# Mutating a minibinder against bacterial indoleamine 2,3-dioxygenase

An arginine stood out at this site on bacterial indoleamine 2,3-dioxygenase. It projected from a target helix, paired with acidic side chains of the starting 63-residue minibinder and also lay against a binder isoleucine. Nothing was measured in a lab: the structures were predicted, and each effect was judged by computation.

Target sequence: MASCWQVTEKQGFLIAPNPVTDPLPFLSNTERSAVTEIMDVASSLSQLVADGRCREACLALPIPNFSGSDVILDERAAERLHQAYAFLSNGYLWQPGAEPTRQLPRTLAIPFVQLSARVKRPPTLSYTNTQLTNWRRLDPAGEISVENIKAVQMFQSLPDEEWFWVLHIVIEARGAPAVIAGTRLVQAAKMNDIDQIEIQLEIIRCGLETIIELAGRMEEGCRPEVYYETLRPYLFAHPDGVVFDGVEAFGGKPQTFLGQTGAQSALIPAICTSLGLRHARSELTTYLEAVRAYMPEPHRQFVAGLEGQVVRDCVSSTVSQNPVRTLYNSCVEKVVEFRRLHLGLAANYIASRMDNPRGTGGTDFMRWLKHMTRETTEQML

Starting binder: MDVKDLTKEDKLELLEINFDVFEEQVNRLRRTSKSEDDFIRKLRKLYRVFRRSMEDFYRVVLR

Structure prediction before any mutation:
Amino acid sequence: MASCWQVTEKQGFLIAPNPVTDPLPFLSNTERSAVTEIMDVASSLSQLVADGRCREACLALPIPNFSGSDVILDERAAERLHQAYAFLSNGYLWQPGAEPTRQLPRTLAIPFVQLSARVKRPPTLSYTNTQLTNWRRLDPAGEISVENIKAVQMFQSLPDEEWFWVLHIVIEARGAPAVIAGTRLVQAAKMNDIDQIEIQLEIIRCGLETIIELAGRMEEGCRPEVYYETLRPYLFAHPDGVVFDGVEAFGGKPQTFLGQTGAQSALIPAICTSLGLRHARSELTTYLEAVRAYMPEPHRQFVAGLEGQVVRDCVSSTVSQNPVRTLYNSCVEKVVEFRRLHLGLAANYIASRMDNPRGTGGTDFMRWLKHMTRETTEQML
Amino acid sequence: MDVKDLTKEDKLELLEINFDVFEEQVNRLRRTSKSEDDFIRKLRKLYRVFRRSMEDFYRVVLR
């Protein structure tokens, strides 16, 4: 049976064919009552947060048992449940109007850890929860577009948060042809098929151009100050870790995870890897390797399997005037353009909003982005 | 890096990036709008967003 994480030309890394929004039909009968309560609270999360009642509601939840292999009968239902607990957990930890906490109650901790083992990802909020599984079509027959997609799970009832999720989801879908072209590009290079290489490079160039155009629409629907003040706090990792109450395997020890970030997407890594682009070992590359653990396992394997060096070898062996070399370099230029755009977004959404003039993590990230942009530029043939 | 740690050249590059994004978004509206009235309405909205962003940029980054 095909995985719901199969990488496709229509949807790329998005869960396929659509997310499951209601997990109940896919559960054994024994846990349906408990899961009904959990899904009711999850669907009410934005109201609970607004009313200051998120923690109270989470503490009152039942504790279903997801450890059996036959409790959840569908991968996408498991992903919806993981998503619900990820949002509830960060709503609990970061409840506005209350002090942040490092204590995750057993009503969340126990089932969330069990679900995390099922989906083979850490028990923390990730890009998979916030974007790859966080969508529904308004018109079921329509394409994935900003007009046809709504978020399924939210921390707040603000259009800015929804735009932030939806725009990333649309970028994943619109970048999908470039991702698949990357696999065909590698295969064409192994066959030394220059004509096919040109075809696939043009698809990649066009896909990158679309990704850049869409990313430039972020401010259209997500105001930087609203993102910074209302959404960003939910995406943090606790620097000192989180205690998962009732999780025997953790022994009461704080557990440390990376915070949610767009770097957990496989989209750009897949395209860059298929082009054979590499970066010198550094703190940033070590971090980027670590964030791969927060991707669905099939996506990690997909990126790891791309043999892009063969592409660079094949293209570099042509004469300098060959159109394939010019086209390859135009793809690299689009990656540089994307990285510059990403730097500008980080400046507008994070760095320019910091109240404390000392600078910290956000500005270190910008320095690393500038370095990566330079390294990409230097790899033109 | 802190905003205060940005060089003059870094700040000019960030300014250029903001203008590049705006120009590309205007070009997108030219290609995708359904009518002249639709284009003008969307352009006014785009301009308001850009103006606000540049006011913040001036206040925080260029200062």
């Amino acid at each position: 049976m095909a995985s719901c994480w199969q990488v496709t030309e229509k949807q790329g890394f998005l869960i396929a064919p659509n997310p499951v929004t209601d997990p109940l039909p896919f559960l054994s009968n024994t846990e349906r009552s408990a899961v009904t309560e959990i899904m009711d609270v999850a669907s009410s999360l934005s109201q609970l947060v607004a009313d200051g009642r998120c923690r109270e509601a989470c503490l009152a939840l039942p504790i279903p048992n997801f450890s059996g292999s036959d409790v959840i009968l569908d991968e996408r239902a498991a992903e919806r449940l993981h998503q619900a607990y990820a949002f509830l957990s960060n709503g609990y930890l970061w409840q506005p109007g209350a002090e942040p906490t490092r204590q995750l109650p057993r009503t969340l901790a126990i089932p969330f850890v069990q679900l995390s083992a099922r989906v083979k990802r850490p028990p923390t909020l990730s890009y998979t929860n916030t974007q790859l599984t966080n969508w529904r079509r308004l018109d079921p027959a329509g394409e994935i577009s900003v007009e046809n997609i709504k978020a399924v799970q939210m921390f707040q009832s603000l259009p800015d948060e929804e735009w932030f999720w939806v725009l990333h989801i649309v970028i994943e879908a619109r970048g999908a042809p470039a991702v698949i072209a990357g696999t065909r590009l590698v295969q064409a290079a192994k066959m030394n098929d220059i004509d096919q290489i040109e075809i696939q490079l043009e698809i990649i160039r066009c896909g990158l151009e679309t990704i850049i155009e869409l990313a430039g629409r972020m401010e259209e629907g997500c105001r930087p100050e609203v993102y910074y003040e209302t959404l960003r706090p939910y995406l943090f990792a606790h620097p000192d870790g989180v205690v998962f109450d009732g999780v025997e395997a953790f022994g009461g020890k704080p557990q440390t995870f990376l915070g949610q970030t767009g770097a957990q997407s496989a989209l750009i890594p897949a395209i860059c890897t298929s082009l054979g682009l590499r970066h010198a070992r550094s703190e940033l590359t070590t971090y980027l390797e670590a964030v791969r653990a927060y991707m669905p396992e099939p996506h990690r394997q997909f990126v790891a399997g791309l043999e892009g060096q063969v592409v660079r070898d094949c293209v570099s062996s042509t004469v300098s005037q060959n159109p394939v070399r010019t086209l390859y370099n135009s793809c690299v230029e689009k990656v540089v353009e994307f990285r510059r755009l990403h730097l500008g977004l980080a400046a507008n959404y994070i760095a320019s909003r910091m109240d404390n003039p000392r600078g910290t993590g956000g500005t270190d990230f910008m320095r690393w982005l500038k370095h990566m942009t330079r390294e990409t530029t230097e790899q033109m043939l | 890096m802190d905003v205060k740690d940005l060089t003059k050249e870094d700040k000019l590059e960030l300014l250029e990036i903001n203008f590049d994004v705006f120009e590309e978004q205007v070009n997108r509206l030219r290609r995708t709008s359904k009518s002249e009235d639709d284009f003008i309405r969307k352009l006014r909205k785009l301009y308001r967003v850009f103006r606000r962003s540049m006011e913040d940029f001036y206040r925080v980054v260029l200062r």

That arginine was target R340. The binder's first helix ran past it toward a highly charged target patch containing E213, R217, E219 and E220, while the second helix reached target E219, E225, S352 and R353. Each mutant was built on the running best and compared with it.

## R28Q

R28Q in the binder, when compared with the starting design, produced far looser predicted binding. Binder R28, on the first helix, had rested against target E213 and R217 and formed a salt bridge with target E220. Although R217 carried a like charge, the surrounding glutamates probably made this a good place for a long cation. Glutamine is shorter and neutral, and the mutant could not be placed reliably enough to read its contacts. R28 stayed.

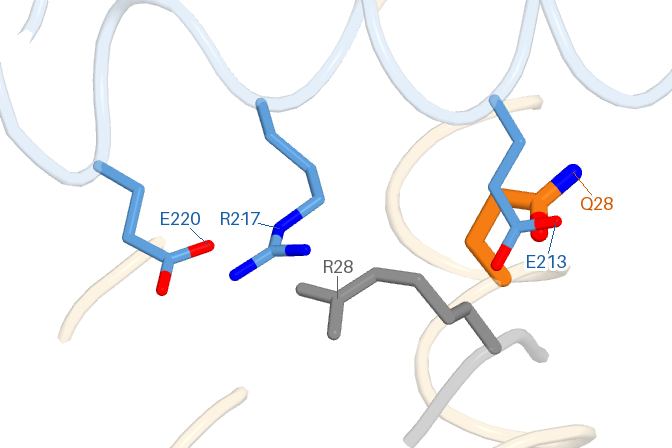
R28Q beside target E213, R217 and E220, with the old side chain in gray, the new one in orange and target residues in blue. Only one of the repeated predictions is pictured each time, with dashes for its possible hydrogen bonds; a bond that most other predictions lack is treated as absent in the text.

## V21S

With V21S in place, binding to the target was predicted to be weaker than for the running best. Binder V21, midway along the first helix, had made a hydrophobic contact with target L341. No dependable pose emerged for the mutant, but a small, polar serine would presumably cover a leucine poorly. The mutation was dropped.

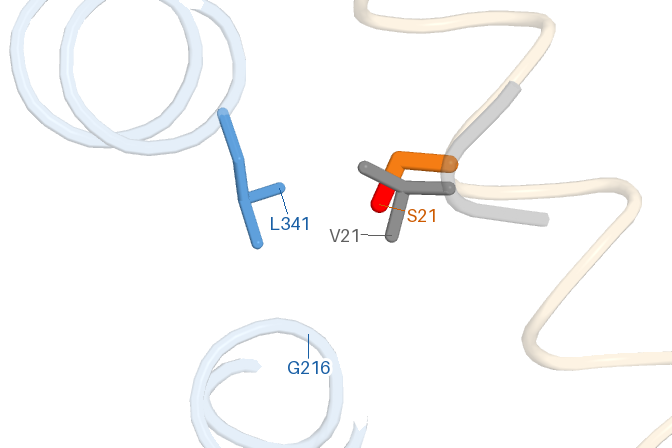
V21S, shown with target G216 and L341.

## R28D

R28D made modelled binding far weaker. The mutant's placement was uncertain, so any explanation rests on the old contacts. Aspartate could not replace the arginine's salt bridge to target E220, and it would have brought negative charge toward both that residue and target E213. The starting design remained the running best.

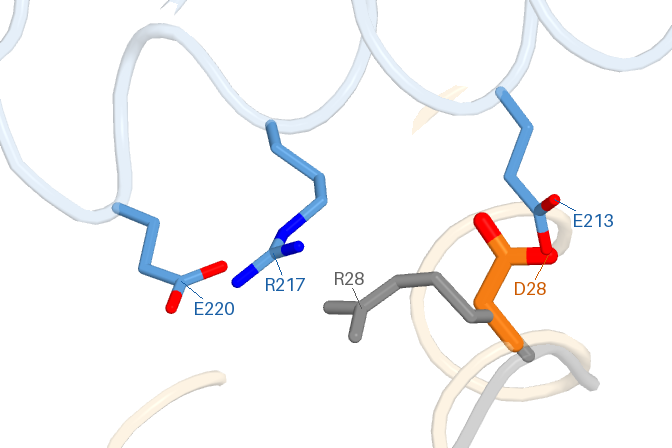
R28D laid onto the earlier design's pose, with target E213, R217 and E220.

## D10E + E13Q

Consider D10E + E13Q. Relative to the running best, the predicted affinity of this binder was sharply lowered. Early in the first helix, binder D10 had formed a salt bridge with target K370, and binder E13 another with target R340. The mutant gave no trustworthy view of the new contacts. Lengthening one acid may have spoiled its geometry, and neutralizing the other removed a charge, but the two effects could not be separated. Neither mutation was kept.

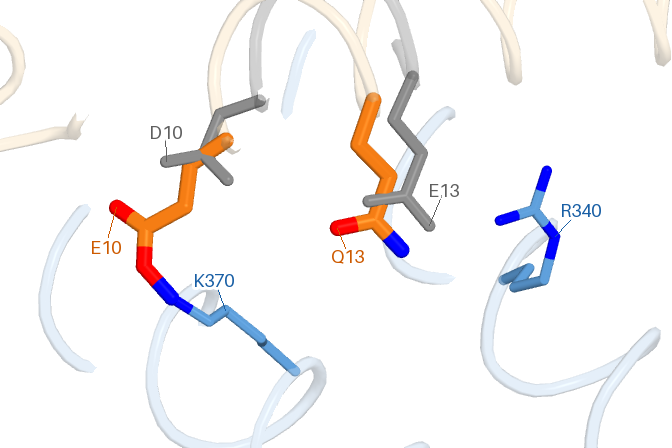
D10E + E13Q, shown with target R340 and K370.

## V60N

V60N produced far tighter computed binding than the running best. Near the end of the binder's second helix, valine had leaned on target S352, and asparagine did the same. Elsewhere, binder V3 gained a contact with S352, and binder E24 came close to the like-charged target E337. An amide may suit a serine neighbour better than valine does, but no new hydrogen bond appeared, and the contacts did not explain so large a gain. V60N was carried forward.

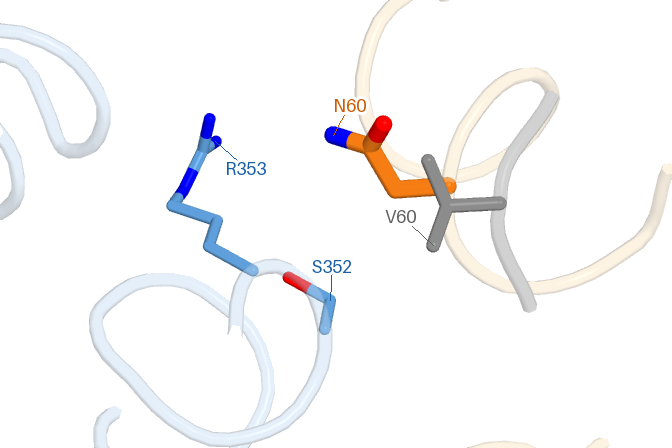
V60N, shown with target S352 and R353.

## D56R

With D56R in place, predicted binding was about the same as for the running best. Binder D56, on the second helix, had paired with target R353 while sitting near the like charge of target E225. Arginine instead formed salt bridges with target E219 and E225 and touched target P224. With both charges on offer nearby, the swap seems to have traded one workable arrangement for another. D56 was retained.

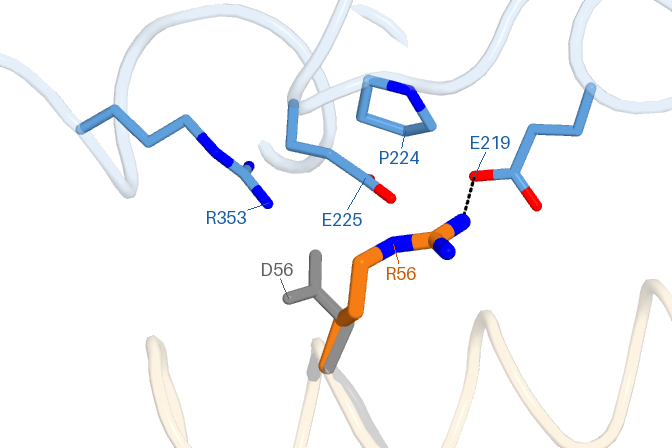
D56R among target E219, P224, E225 and R353.

## R52Y

R52Y made predicted binding much weaker. In the running best, binder R52 on the second helix lay against target R223. Tyrosine instead contacted target E225 and hydrogen bonded to it. That looked reasonable locally, so the cost may have come from removing a positive charge beside an acidic stretch of the target. The arginine stayed.

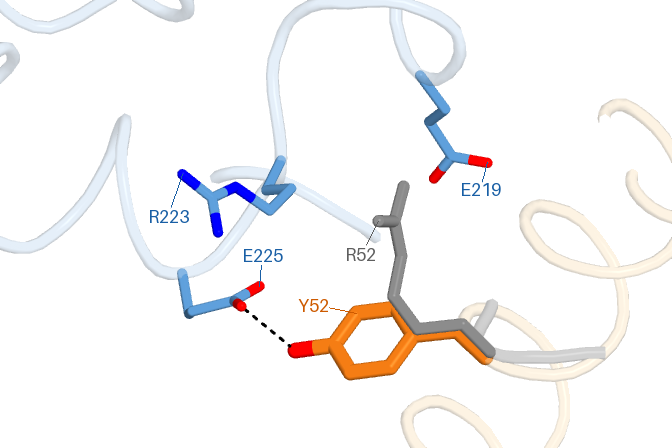
R52Y, shown with target E219, R223 and E225.

## V21I + V49I

Consider V21I + V49I. Relative to the running best, the expected affinity was raised. On the binder's first helix, I21 kept the contacts that valine had by then with target G216 and L341. On the second, I49 kept target E219 and also reached target E220. Each isoleucine added one carbon and plausibly filled space more snugly, though neither was tested alone. Both were carried forward.

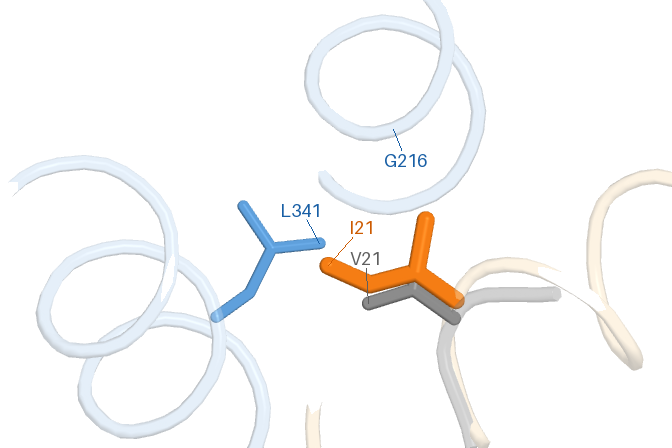
V21I, shown with target G216 and L341.

## L14F

L14F in the binder, when compared with the running best, produced looser modelled binding. Binder L14, on the first helix, had occupied a hydrophobic patch formed by target L343, A347 and M366. Phenylalanine touched the same residues, and binder I17 picked up target G344, so lost contacts did not account for the result. The rigid ring may simply have fitted the patch less well. Leucine was kept.

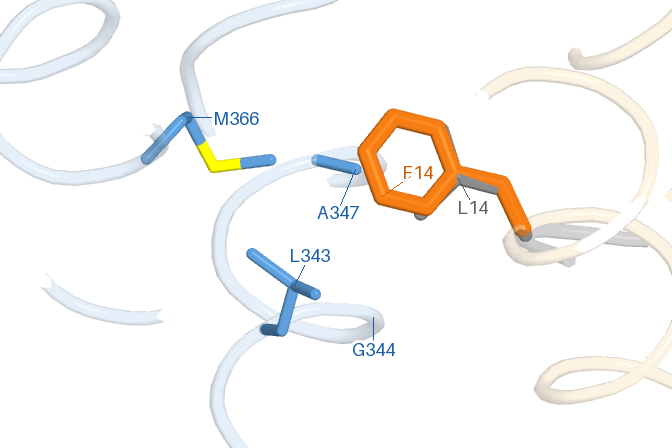
L14F among target L343, G344, A347 and M366.

## R28E

With R28E in place, computed binding was far weaker than for the running best. Glutamate still touched target E213, now as a like charge, but lost the arginine's contact with target R217 and its salt bridge to target E220. Its neighbours changed too. Binder R31 lost its salt bridge to E213, and binder Q25 moved its hydrogen bond from the backbone of E213 to that of target G216, against which it no longer packed. Together with R28Q and R28D, this suggested a need for a long, positive side chain, and R28 stayed.

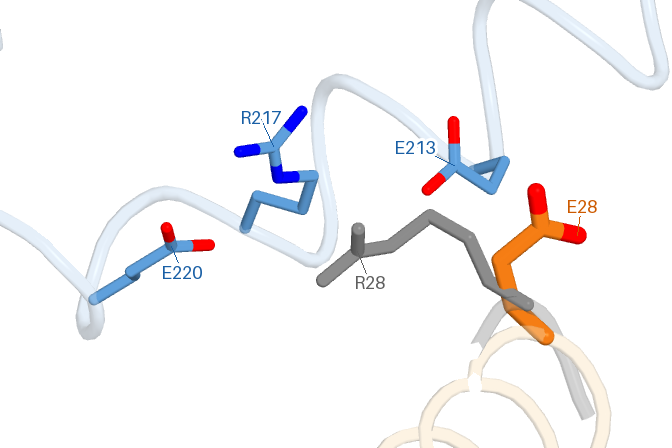
R28E, shown with target E213, R217 and E220.

## E24M

E24M made predicted binding stronger. Binder E24, on the first helix, had been sitting near target E337, acid against acid. Methionine removed that pairing and settled against target I212 and E213. Relief of repulsion and added nonpolar packing could both have contributed. E24M joined the running best.

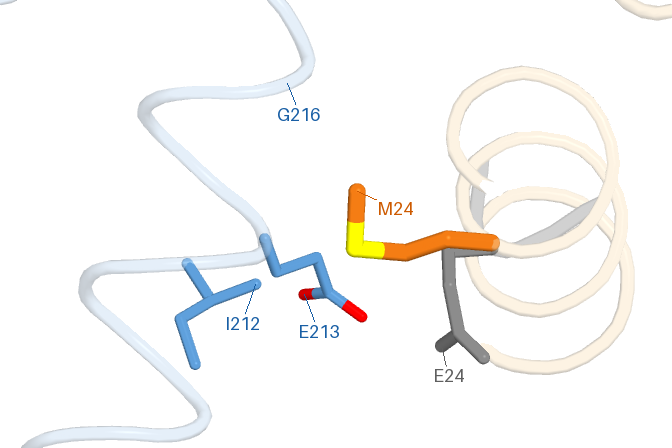
E24M, shown with target I212, E213 and G216.

## Q25K

Consider Q25K. Relative to the running best, the modelled affinity was greatly lowered. Binder Q25, on the first helix, had hydrogen bonded to the backbone of target E213 and lain over target G216. Lysine gave up both for a salt bridge with target E219, while binder I21 lost its contact with G216 and binder I49 its contact with E219. Glycine leaves a helix backbone exposed, and a close amide fit there was apparently worth more than the new charge pair. Q25 was retained.

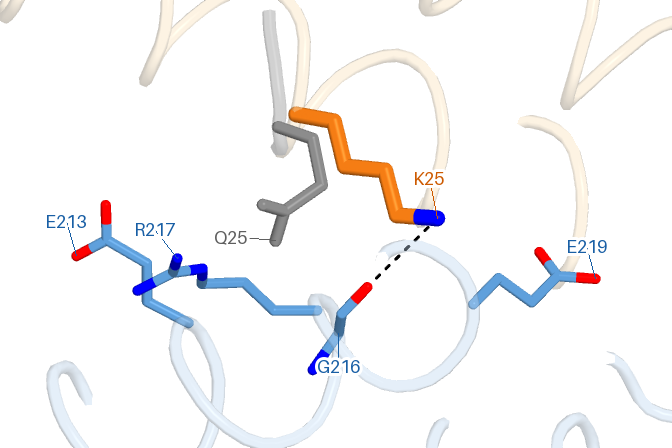
Q25K among target E213, G216, R217 and E219.

## M1F + D56Q

M1F + D56Q produced predicted binding roughly equivalent to that of the running best. In the binder's N-terminal loop, M1 had only grazed target P357 and D364, whereas phenylalanine rested on target T363 and hydrogen bonded to it through its own backbone. Binder Q56 replaced the aspartate's attraction to target R353 and repulsion from target E225 with hydrogen bonds to both. The mutations may each have been neutral or may have cancelled, and neither was kept.

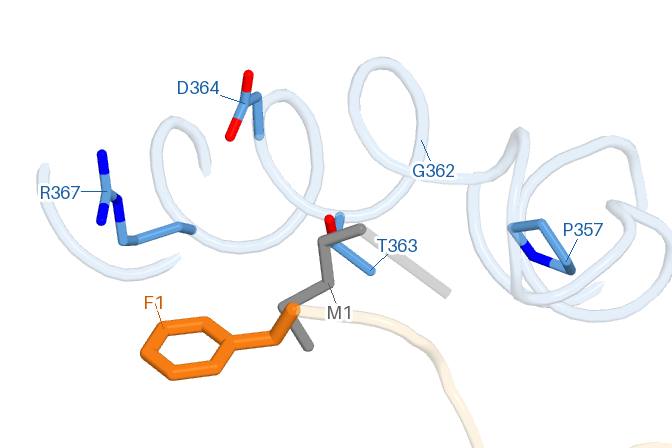
M1F, shown with target P357, G362, T363, D364 and R367.

## The overall best and what the target wanted

The best design carried V21I + E24M + V49I + V60N. It had a confidently modelled interface and was predicted to bind far better than the starting design.

Final binder: MDVKDLTKEDKLELLEINFDIFEMQVNRLRRTSKSEDDFIRKLRKLYRIFRRSMEDFYRNVLR

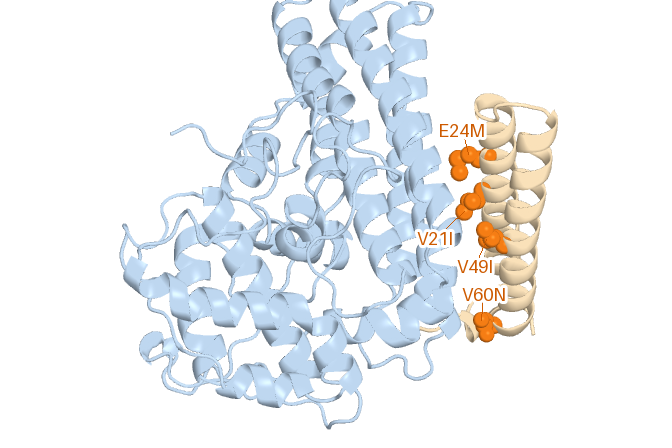
The whole final complex, with the target in pale blue, the binder in pale orange and the side chains that differ from the start as orange spheres.

The predictions favored a first helix with well-fitted nonpolar side chains: leucine at binder position 14 against target L343, A347 and M366, a branched aliphatic residue at 21 against target G216 and L341, and methionine at 24 against target I212. Beside these, they favored glutamine at 25 for the backbone of target E213 and arginine at 28 for target E220. Binder D10, D20 and R31 supplied salt bridges to target K370, R340 and E213, respectively, and binder N18 hydrogen bonded to target N348, though none of these was mutated alone.

On the second helix, the predictions favored arginine at 52 and asparagine at 60, with isoleucine at 49 supported only alongside I21. Position 56 tolerated either charge.

The changes to avoid, by the same predictions, were glutamine or an acid at binder position 28, serine at 21, lysine at 25, the aromatic replacements at 14 and 52, and D10E + E13Q together. A new salt bridge or hydrogen bond did not by itself raise predicted affinity when an existing contact was given up to make it.